The target, an AraC effector-binding domain-containing protein from Nocardiaceae: MDFEIVTLEESLVAGLTVPLAGREVAARDLDLVNFTWDRYLAREKNVPRVAAYIGQNDHAVAVLGYEVSSMDEMDAGDVVTRVPRGRYAKFVVSDKPYDLLRTAWAQVRKAESAGTITRSHAAEIERYTGPTSVEVYVSLD

The starting design, a 72-residue minibinder: GKEELLREIREEAKRNGMIAITKEDPEGDVVVYVDDPYSGNAFVFIMRKDPEAARESYDFTMEFIRRMRAKR

A model of the two together, with the target as the first chain:
Amino acid sequence: MDFEIVTLEESLVAGLTVPLAGREVAARDLDLVNFTWDRYLAREKNVPRVAAYIGQNDHAVAVLGYEVSSMDEMDAGDVVTRVPRGRYAKFVVSDKPYDLLRTAWAQVRKAESAGTITRSHAAEIERYTGPTSVEVYVSLD
Amino acid sequence: GKEELLREIREEAKRNGMIAITKEDPEGDVVVYVDDPYSGNAFVFIMRKDPEAARESYDFTMEFIRRMRAKR
């Protein structure tokens, strides 16, 4: 099985925002996302980087940054969002750095098209656990 | 309803010197953004049209306002 159903507690993700043309990063958003990651990584925060995607349909927001345990703990200038508690499908993926997200999201799409998960689209999380590894969480109904 | 919750968010933000911006998408979900110039931080979330989800979004937004106020 390519995924595990987990229950997550609420979490907070802080960092830099990218407004998206839809609920996923489209080709036209890619330059802005990459530029934003470059800006974030230049800060050298020394914690695992996390992306949170909040929203659905034609308007979504990505927060590219790091997890915090309270809204008091983020750097000045950062935006915080909340990832709701609930059920998520967790995909643990390893691949070459350039292929990592493509491989991860392909597994999500495969599970969805097979009907083994039904996504709520309330939130998605990418937790980078190393240069060649990511955990992707997609919220369920 | 949702409009009342958004109004309360805008009013509470204003009472605290914060800027609330809301933008509704074609499906009726609202991006809620609250900027606190004192801390230099902001909060963003989606208020979904479902009443329970809208209440949850309101609660998260009000928590941000309270936390940033308390930091001062």

The site centered on an exposed target strand. The binder's third strand ran alongside it, making backbone hydrogen bonds in the stretch from target Gly77 to Thr81, while the binder's second helix lay against target Met71, Val80 and Arg82. All structures and effects on binding described here were computed, not measured.

## Step 1: positions 22 and 44

The binder replacements were threonine 22 to valine and valine 44 to isoleucine. Thr22 had no lasting target contact, while Val44, in the third strand, rested on target Val61 and Val79. No effect on affinity was predicted, so the starting design stayed.

Val22 also stayed clear of the target. Ile44 kept the backbone bonds and reached target Ile54, but the pair showed no net benefit.

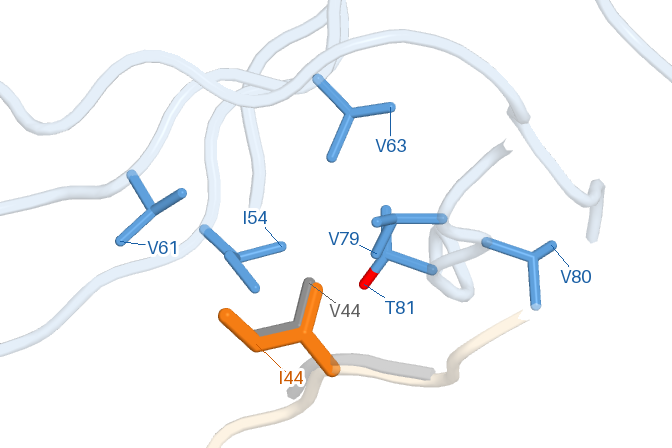
Valine 44 to isoleucine, with the old side chain gray, the new one orange, and target residues including Ile54, Val61 and Val79 blue. Dashes in these pictures mark polar contacts in a single prediction; the description keeps to bonds found in a majority of the models.

## Step 2: positions 23 and 41

This step changed lysine 23 to asparagine and asparagine 41 to glutamine. Lys23 grazed target His59, and Asn41 touched target Met74 and hydrogen-bonded to the backbone of Asp75 and Asp78. Predicted affinity fell far below the starting design's, and the pair was dropped.

Asn23 had no stable contact, and the longer Gln41 bonded to the target backbone at Met74 and Asp75. These modest shifts did not explain so large a loss.

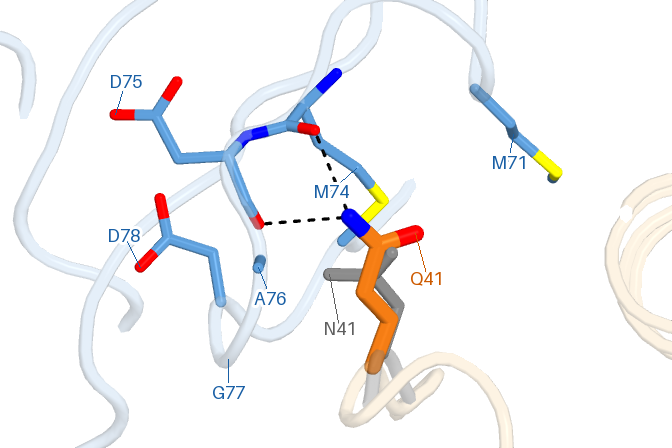
Asparagine 41 to glutamine, beside target Met74 through Asp78.

## Step 3: positions 31 and 44

Valine 31 to leucine came with valine 44 to isoleucine. Val31, in the second strand, brushed target Val61, and Val44 sat on target Val61 and Val79. The pair was predicted to make a better binder, and both replacements were carried forward.

Both new residues kept the same partners. Larger aliphatic side chains may have fitted this hydrophobic patch more snugly, though neither was tested alone.

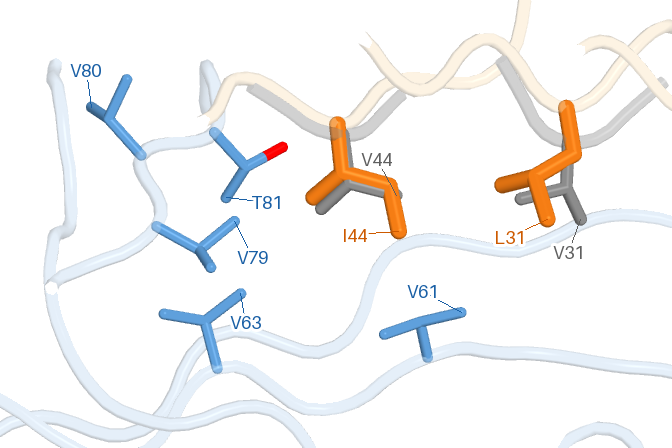
Valine 44 to isoleucine and valine 31 to leucine, near target Val61, Val63 and Val79.

## Step 4: positions 41 and 60

Next were asparagine 41 to proline and phenylalanine 60 to leucine. Asn41 bonded to the target loop at Asp75 and Asp78, and Phe60, in the second helix, lay against target Leu12, Met71 and Arg82. Predicted binding deteriorated sharply, and neither was kept.

The complex could not be placed reliably, so the new contacts were unknown. Proline cannot donate hydrogen bonds and may have distorted the pairing strand, while leucine offered less packing surface.

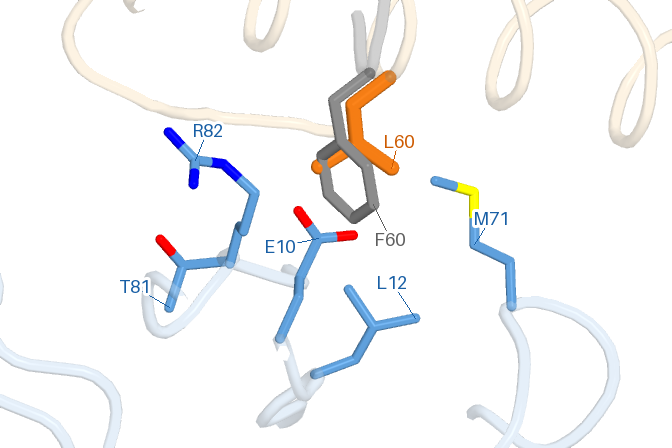
Phenylalanine 60 to leucine, with target Leu12, Met71 and Arg82.

## Step 5: positions 42 and 46

The third strand received alanine 42 to glutamate and isoleucine 46 to arginine. Ala42 paired with the target backbone at Asp78 and Val80 and touched Val79, and Ile46 covered target Ile54, Gly55 and Gln56. The modeled complex was strongly destabilized, and the variant was set aside.

No dependable binding geometry emerged. Burying charges against largely nonpolar surface was a plausible cause, and either replacement could have been responsible.

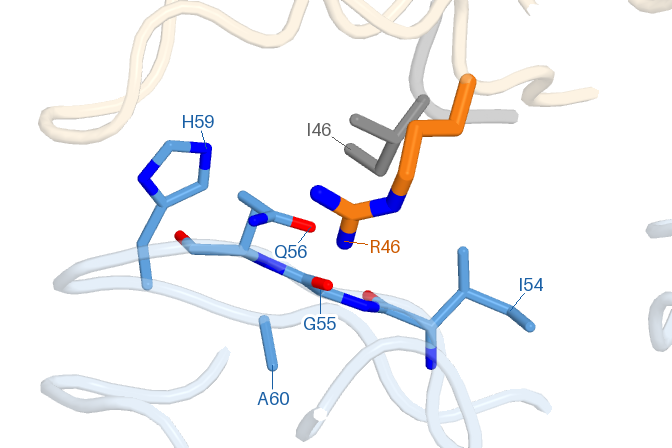
Isoleucine 46 to arginine, laid onto the earlier design's pose near target Ile54, Gly55 and Gln56.

## Step 6: positions 44 and 56

Here the binder took isoleucine 44 to valine and glutamate 56 to tryptophan. Ile44 touched target Val61 and Val79, and Glu56, in the second helix, formed a salt bridge with target Arg82. This pair hurt predicted binding and was discarded.

Val44 kept its backbone bonds, but Trp56 only skimmed target Glu10, Arg82 and Arg85, and binder Phe60 came off target Leu12 and Met71. The lost charge pairing and looser helix packing probably contributed.

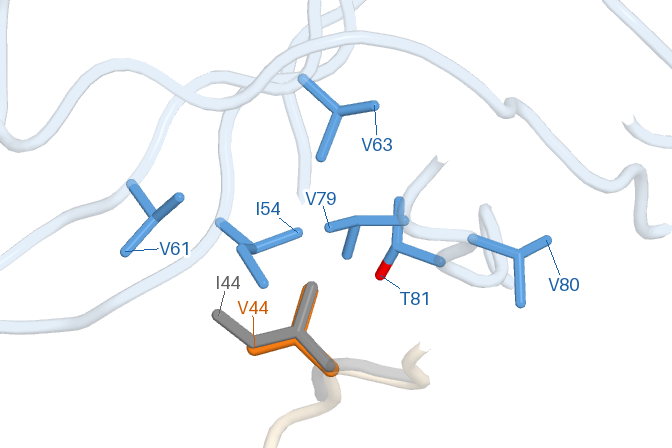
Isoleucine 44 to valine, among target Ile54, Val61 and Val79.

## Step 7: positions 29 and 56

Aspartate 29 to glutamine was paired with glutamate 56 to aspartate. Asp29 lightly touched target Gln56, and binder Glu56 bridged to target Arg82. The expected effect on affinity was negligible, leaving the best design so far in place.

Gln29 remained marginal, and Asp56 preserved the salt bridge, suggesting that charge mattered more than length there.

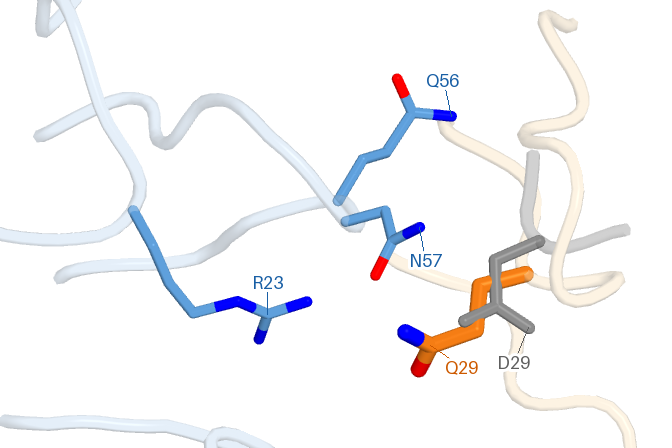
Aspartate 29 to glutamine, near target Gln56 and Asn57.

## Step 8: positions 25 and 45

The replacements were aspartate 25 to leucine and phenylalanine 45 to threonine. Asp25, in the first strand, grazed target Gln56 and Asn57, while Phe45 leaned on target Arg82 and Pro84. Predicted affinity improved over the best design so far, and both were adopted.

Leu25 settled against target His59, and Thr45 made only faint contact with target Ile54 and Thr81. The gain could have come from the leucine contact or from less bulk on the pairing strand.

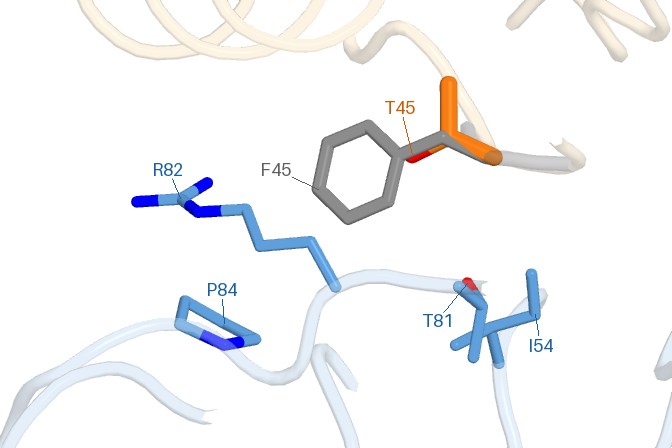
Phenylalanine 45 to threonine, with target Ile54, Thr81, Arg82 and Pro84.

## Step 9: positions 25 and 43

This step combined leucine 25 to aspartate with phenylalanine 43 to alanine. Leu25 touched target His59, and Phe43 spanned target Met71, Val80, Thr81 and Arg82. The result was predicted to bind better and became the best design so far.

Ala43 hardly reached the target. Asp25 met target Gln56 and bonded to the Asn57 backbone, while binder Lys23 and Asp29 gained hydrogen bonds to target Gln56. Removing the ring may have let the binder settle differently, but its share could not be separated from the aspartate's.

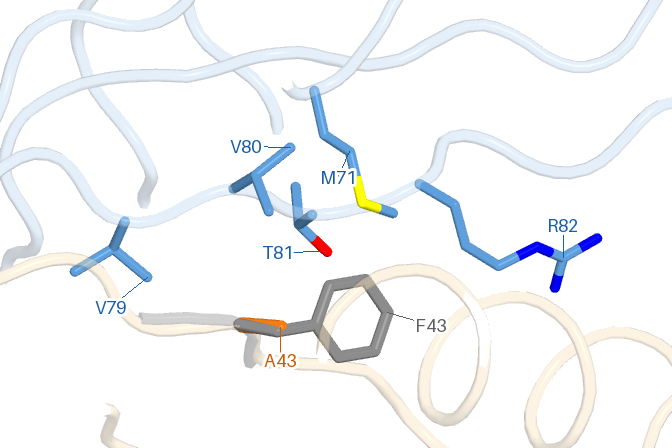
Phenylalanine 43 to alanine, facing target Met71 and Val79 through Arg82.

## Step 10: positions 24 and 68

Glutamate 24 to valine came with methionine 68 to glutamine. Glu24 brushed target Gln56, and Met68, late in the second helix, touched target Met74. Predicted binding held steady, and the pair was not kept.

Val24 stayed peripheral, and Gln68 had no persistent partner, so the methionine contact appeared dispensable.

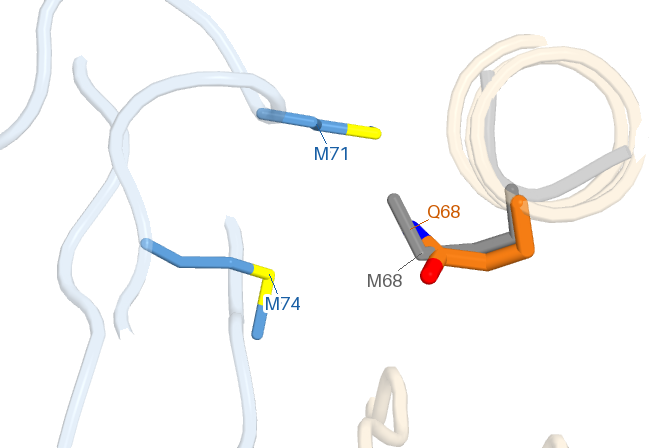
Methionine 68 to glutamine, near target Met71 and Met74.

## Step 11: positions 25 and 46

Next came aspartate 25 to serine and isoleucine 46 to tyrosine. Asp25 engaged target Gln56 and Asn57, and Ile46 lay over target Ile54 through Gln56. The modeled complex was about as stable as before, and neither was retained.

Ser25 shifted to target His59, and Tyr46 still covered target Ile54 and Gly55. The hydrogen bonds from binder Lys23 and Asp29 disappeared, suggesting they were not essential.

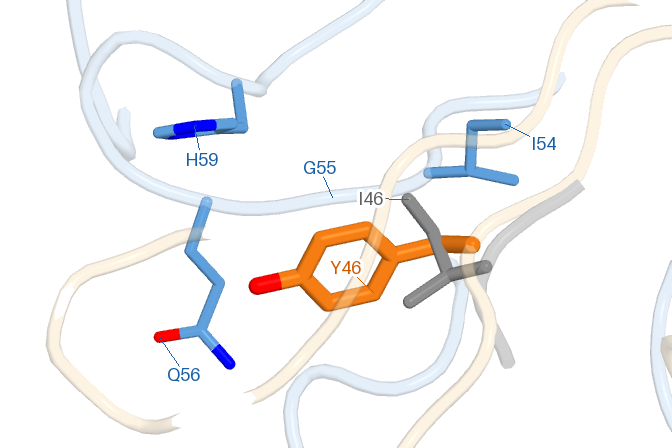
Isoleucine 46 to tyrosine, beside target Ile54, Gly55, Gln56 and His59.

## Step 12: positions 60 and 68

The second helix received phenylalanine 60 to serine and methionine 68 to leucine. Phe60 by now contacted target Leu12, Met71, Val80, Thr81 and Arg82, and Met68 touched target Met74. The pair badly hurt predicted binding and was dropped.

Ser60 held only target Arg82, with a hydrogen bond, and Leu68 moved to target Met71. Since position 68 had tolerated glutamine, losing the aromatic ring was the likelier cause.

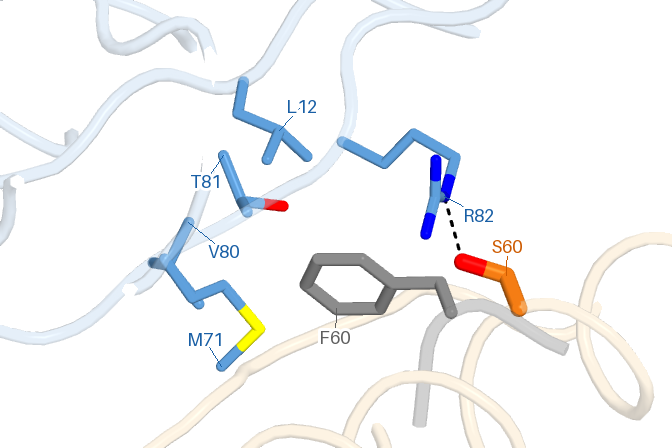
Phenylalanine 60 to serine, among target Leu12, Met71, Val80 and Arg82.

## Step 13: positions 46 and 68

Isoleucine 46 to proline was combined with methionine 68 to leucine. Ile46 covered target Ile54 through Gln56, and Met68 met target Met74. No real effect on affinity was predicted, so the best design so far stood.

Pro46 retained target Ile54 and perhaps fitted because it lay beyond the backbone pairing with the target. Leu68 only grazed target Met74, and its tolerance here further implicated Ser60 in the previous step.

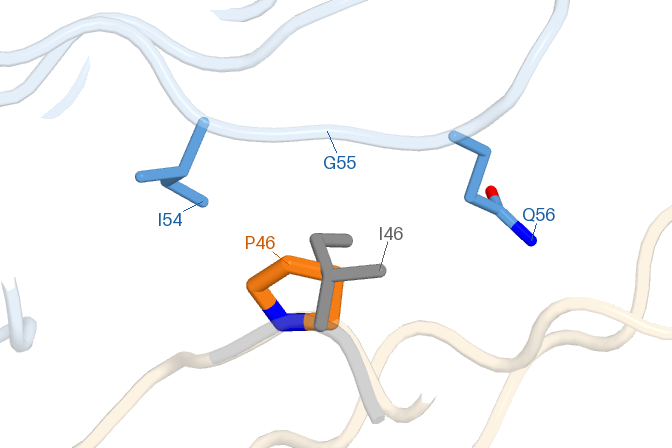
Isoleucine 46 to proline, against target Ile54, Gly55 and Gln56.

## Step 14: positions 41 and 67

The replacements were asparagine 41 to arginine and arginine 67 to lysine. Asn41 bonded to the target backbone at Asp75 and Asp78, while Arg67 touched target Met71 and bridged to Asp72. Computed affinity stayed level with the best design so far, and neither was adopted.

Lys67 kept the salt bridge. Arg41 lay along target Met74 through Ala76 and bonded to the Met74 backbone. Like Gln41, it lacked the bond to target Asp78, so that loss alone was unlikely to explain step 2.

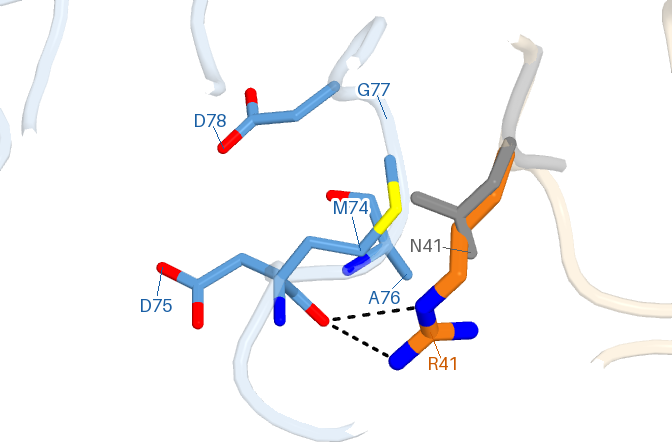
Asparagine 41 to arginine, along target Met74 through Asp78.

## Step 15: positions 31 and 60

This step changed leucine 31 to phenylalanine and phenylalanine 60 to leucine. Leu31 rested on target Gln56, and Phe60 reached target Leu12, Met71 and Val80 through Arg82. The variant was predicted to be a poorer binder and was set aside.

Phe31 only skimmed target Gln56 and Val61, and Leu60 kept just target Met71 and Arg82. Reduced coverage at 60 fitted the earlier losses, although Phe31 may have contributed.

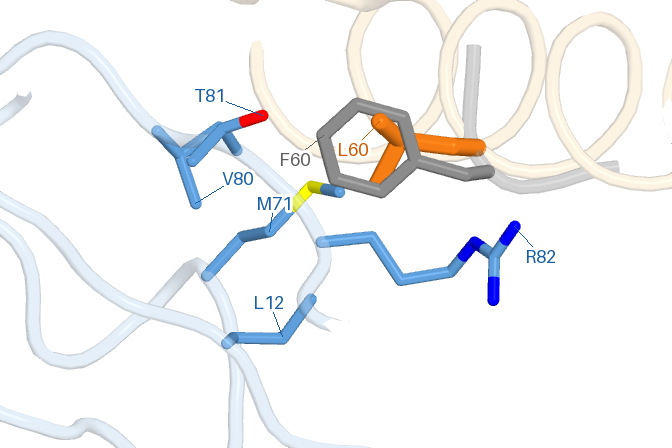
Phenylalanine 60 to leucine, with target Leu12, Met71 and Val80 through Arg82.

## Step 16: positions 25 and 44

Aspartate 25 to asparagine came with isoleucine 44 to valine. Asp25 contacted target Gln56 and Asn57, and Ile44 touched target Ile54, Val61 and Val79. Predicted binding held steady, and the pair was not kept.

Asn25 moved to target His59, while Val44 kept target Val79 and its backbone bonds. Valine's adequacy here pointed toward Trp56 as the problem in step 6, though the surrounding design differed.

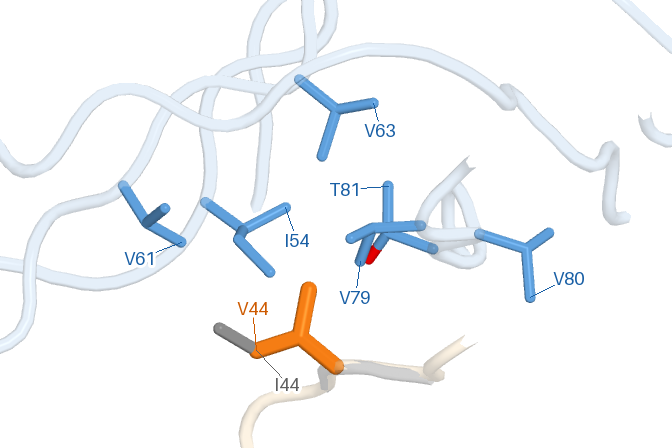
Isoleucine 44 to valine, near target Ile54, Val61 and Val79.

## The best design and what the predictions favored

The best design overall came from step 9: GKEELLREIREEAKRNGMIAITKEDPEGDVLVYVDDPYSGNAAITIMRKDPEAARESYDFTMEFIRRMRAKR

It differed from the start by valine 31 to leucine, phenylalanine 43 to alanine, valine 44 to isoleucine and phenylalanine 45 to threonine. It was predicted to bind far better, with a confidently modeled interface.

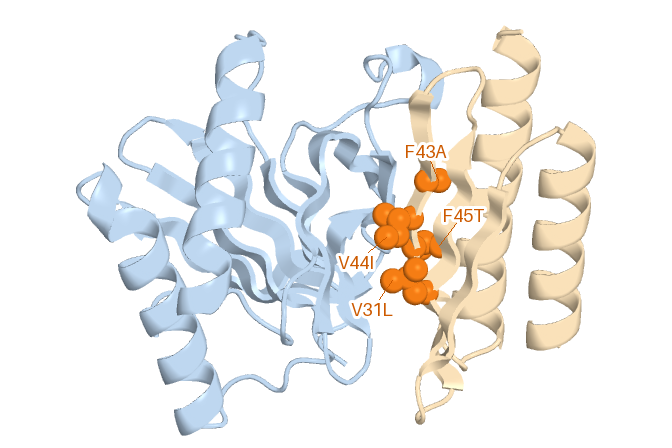
The whole final complex, with the target pale blue, the binder pale orange and side chains differing from the start as orange spheres.

The predictions favored a binder strand paired with the target backbone through Gly40, Ala42 and position 44. That position suited a branched hydrophobic side chain facing target Val79, flanked by small residues at 43 and 45. Leucine at binder position 31 also accompanied a gain. On the binder's helix, they favored aromatic Phe60 over target Leu12, Met71 and Val80, and an acid at 56 for target Arg82. Binder Phe64, never varied, added hydrophobic packing, and either arginine or lysine at 67 paired with target Asp72.

Binder positions 25, 46 and 68 accepted several side chains. The predictions argued most clearly against shrinking Phe60, and less firmly against tryptophan at 56. They also disfavored three binder combinations whose members were never tested alone: Asn23 with Gln41, Pro41 with Leu60, and Glu42 with Arg46.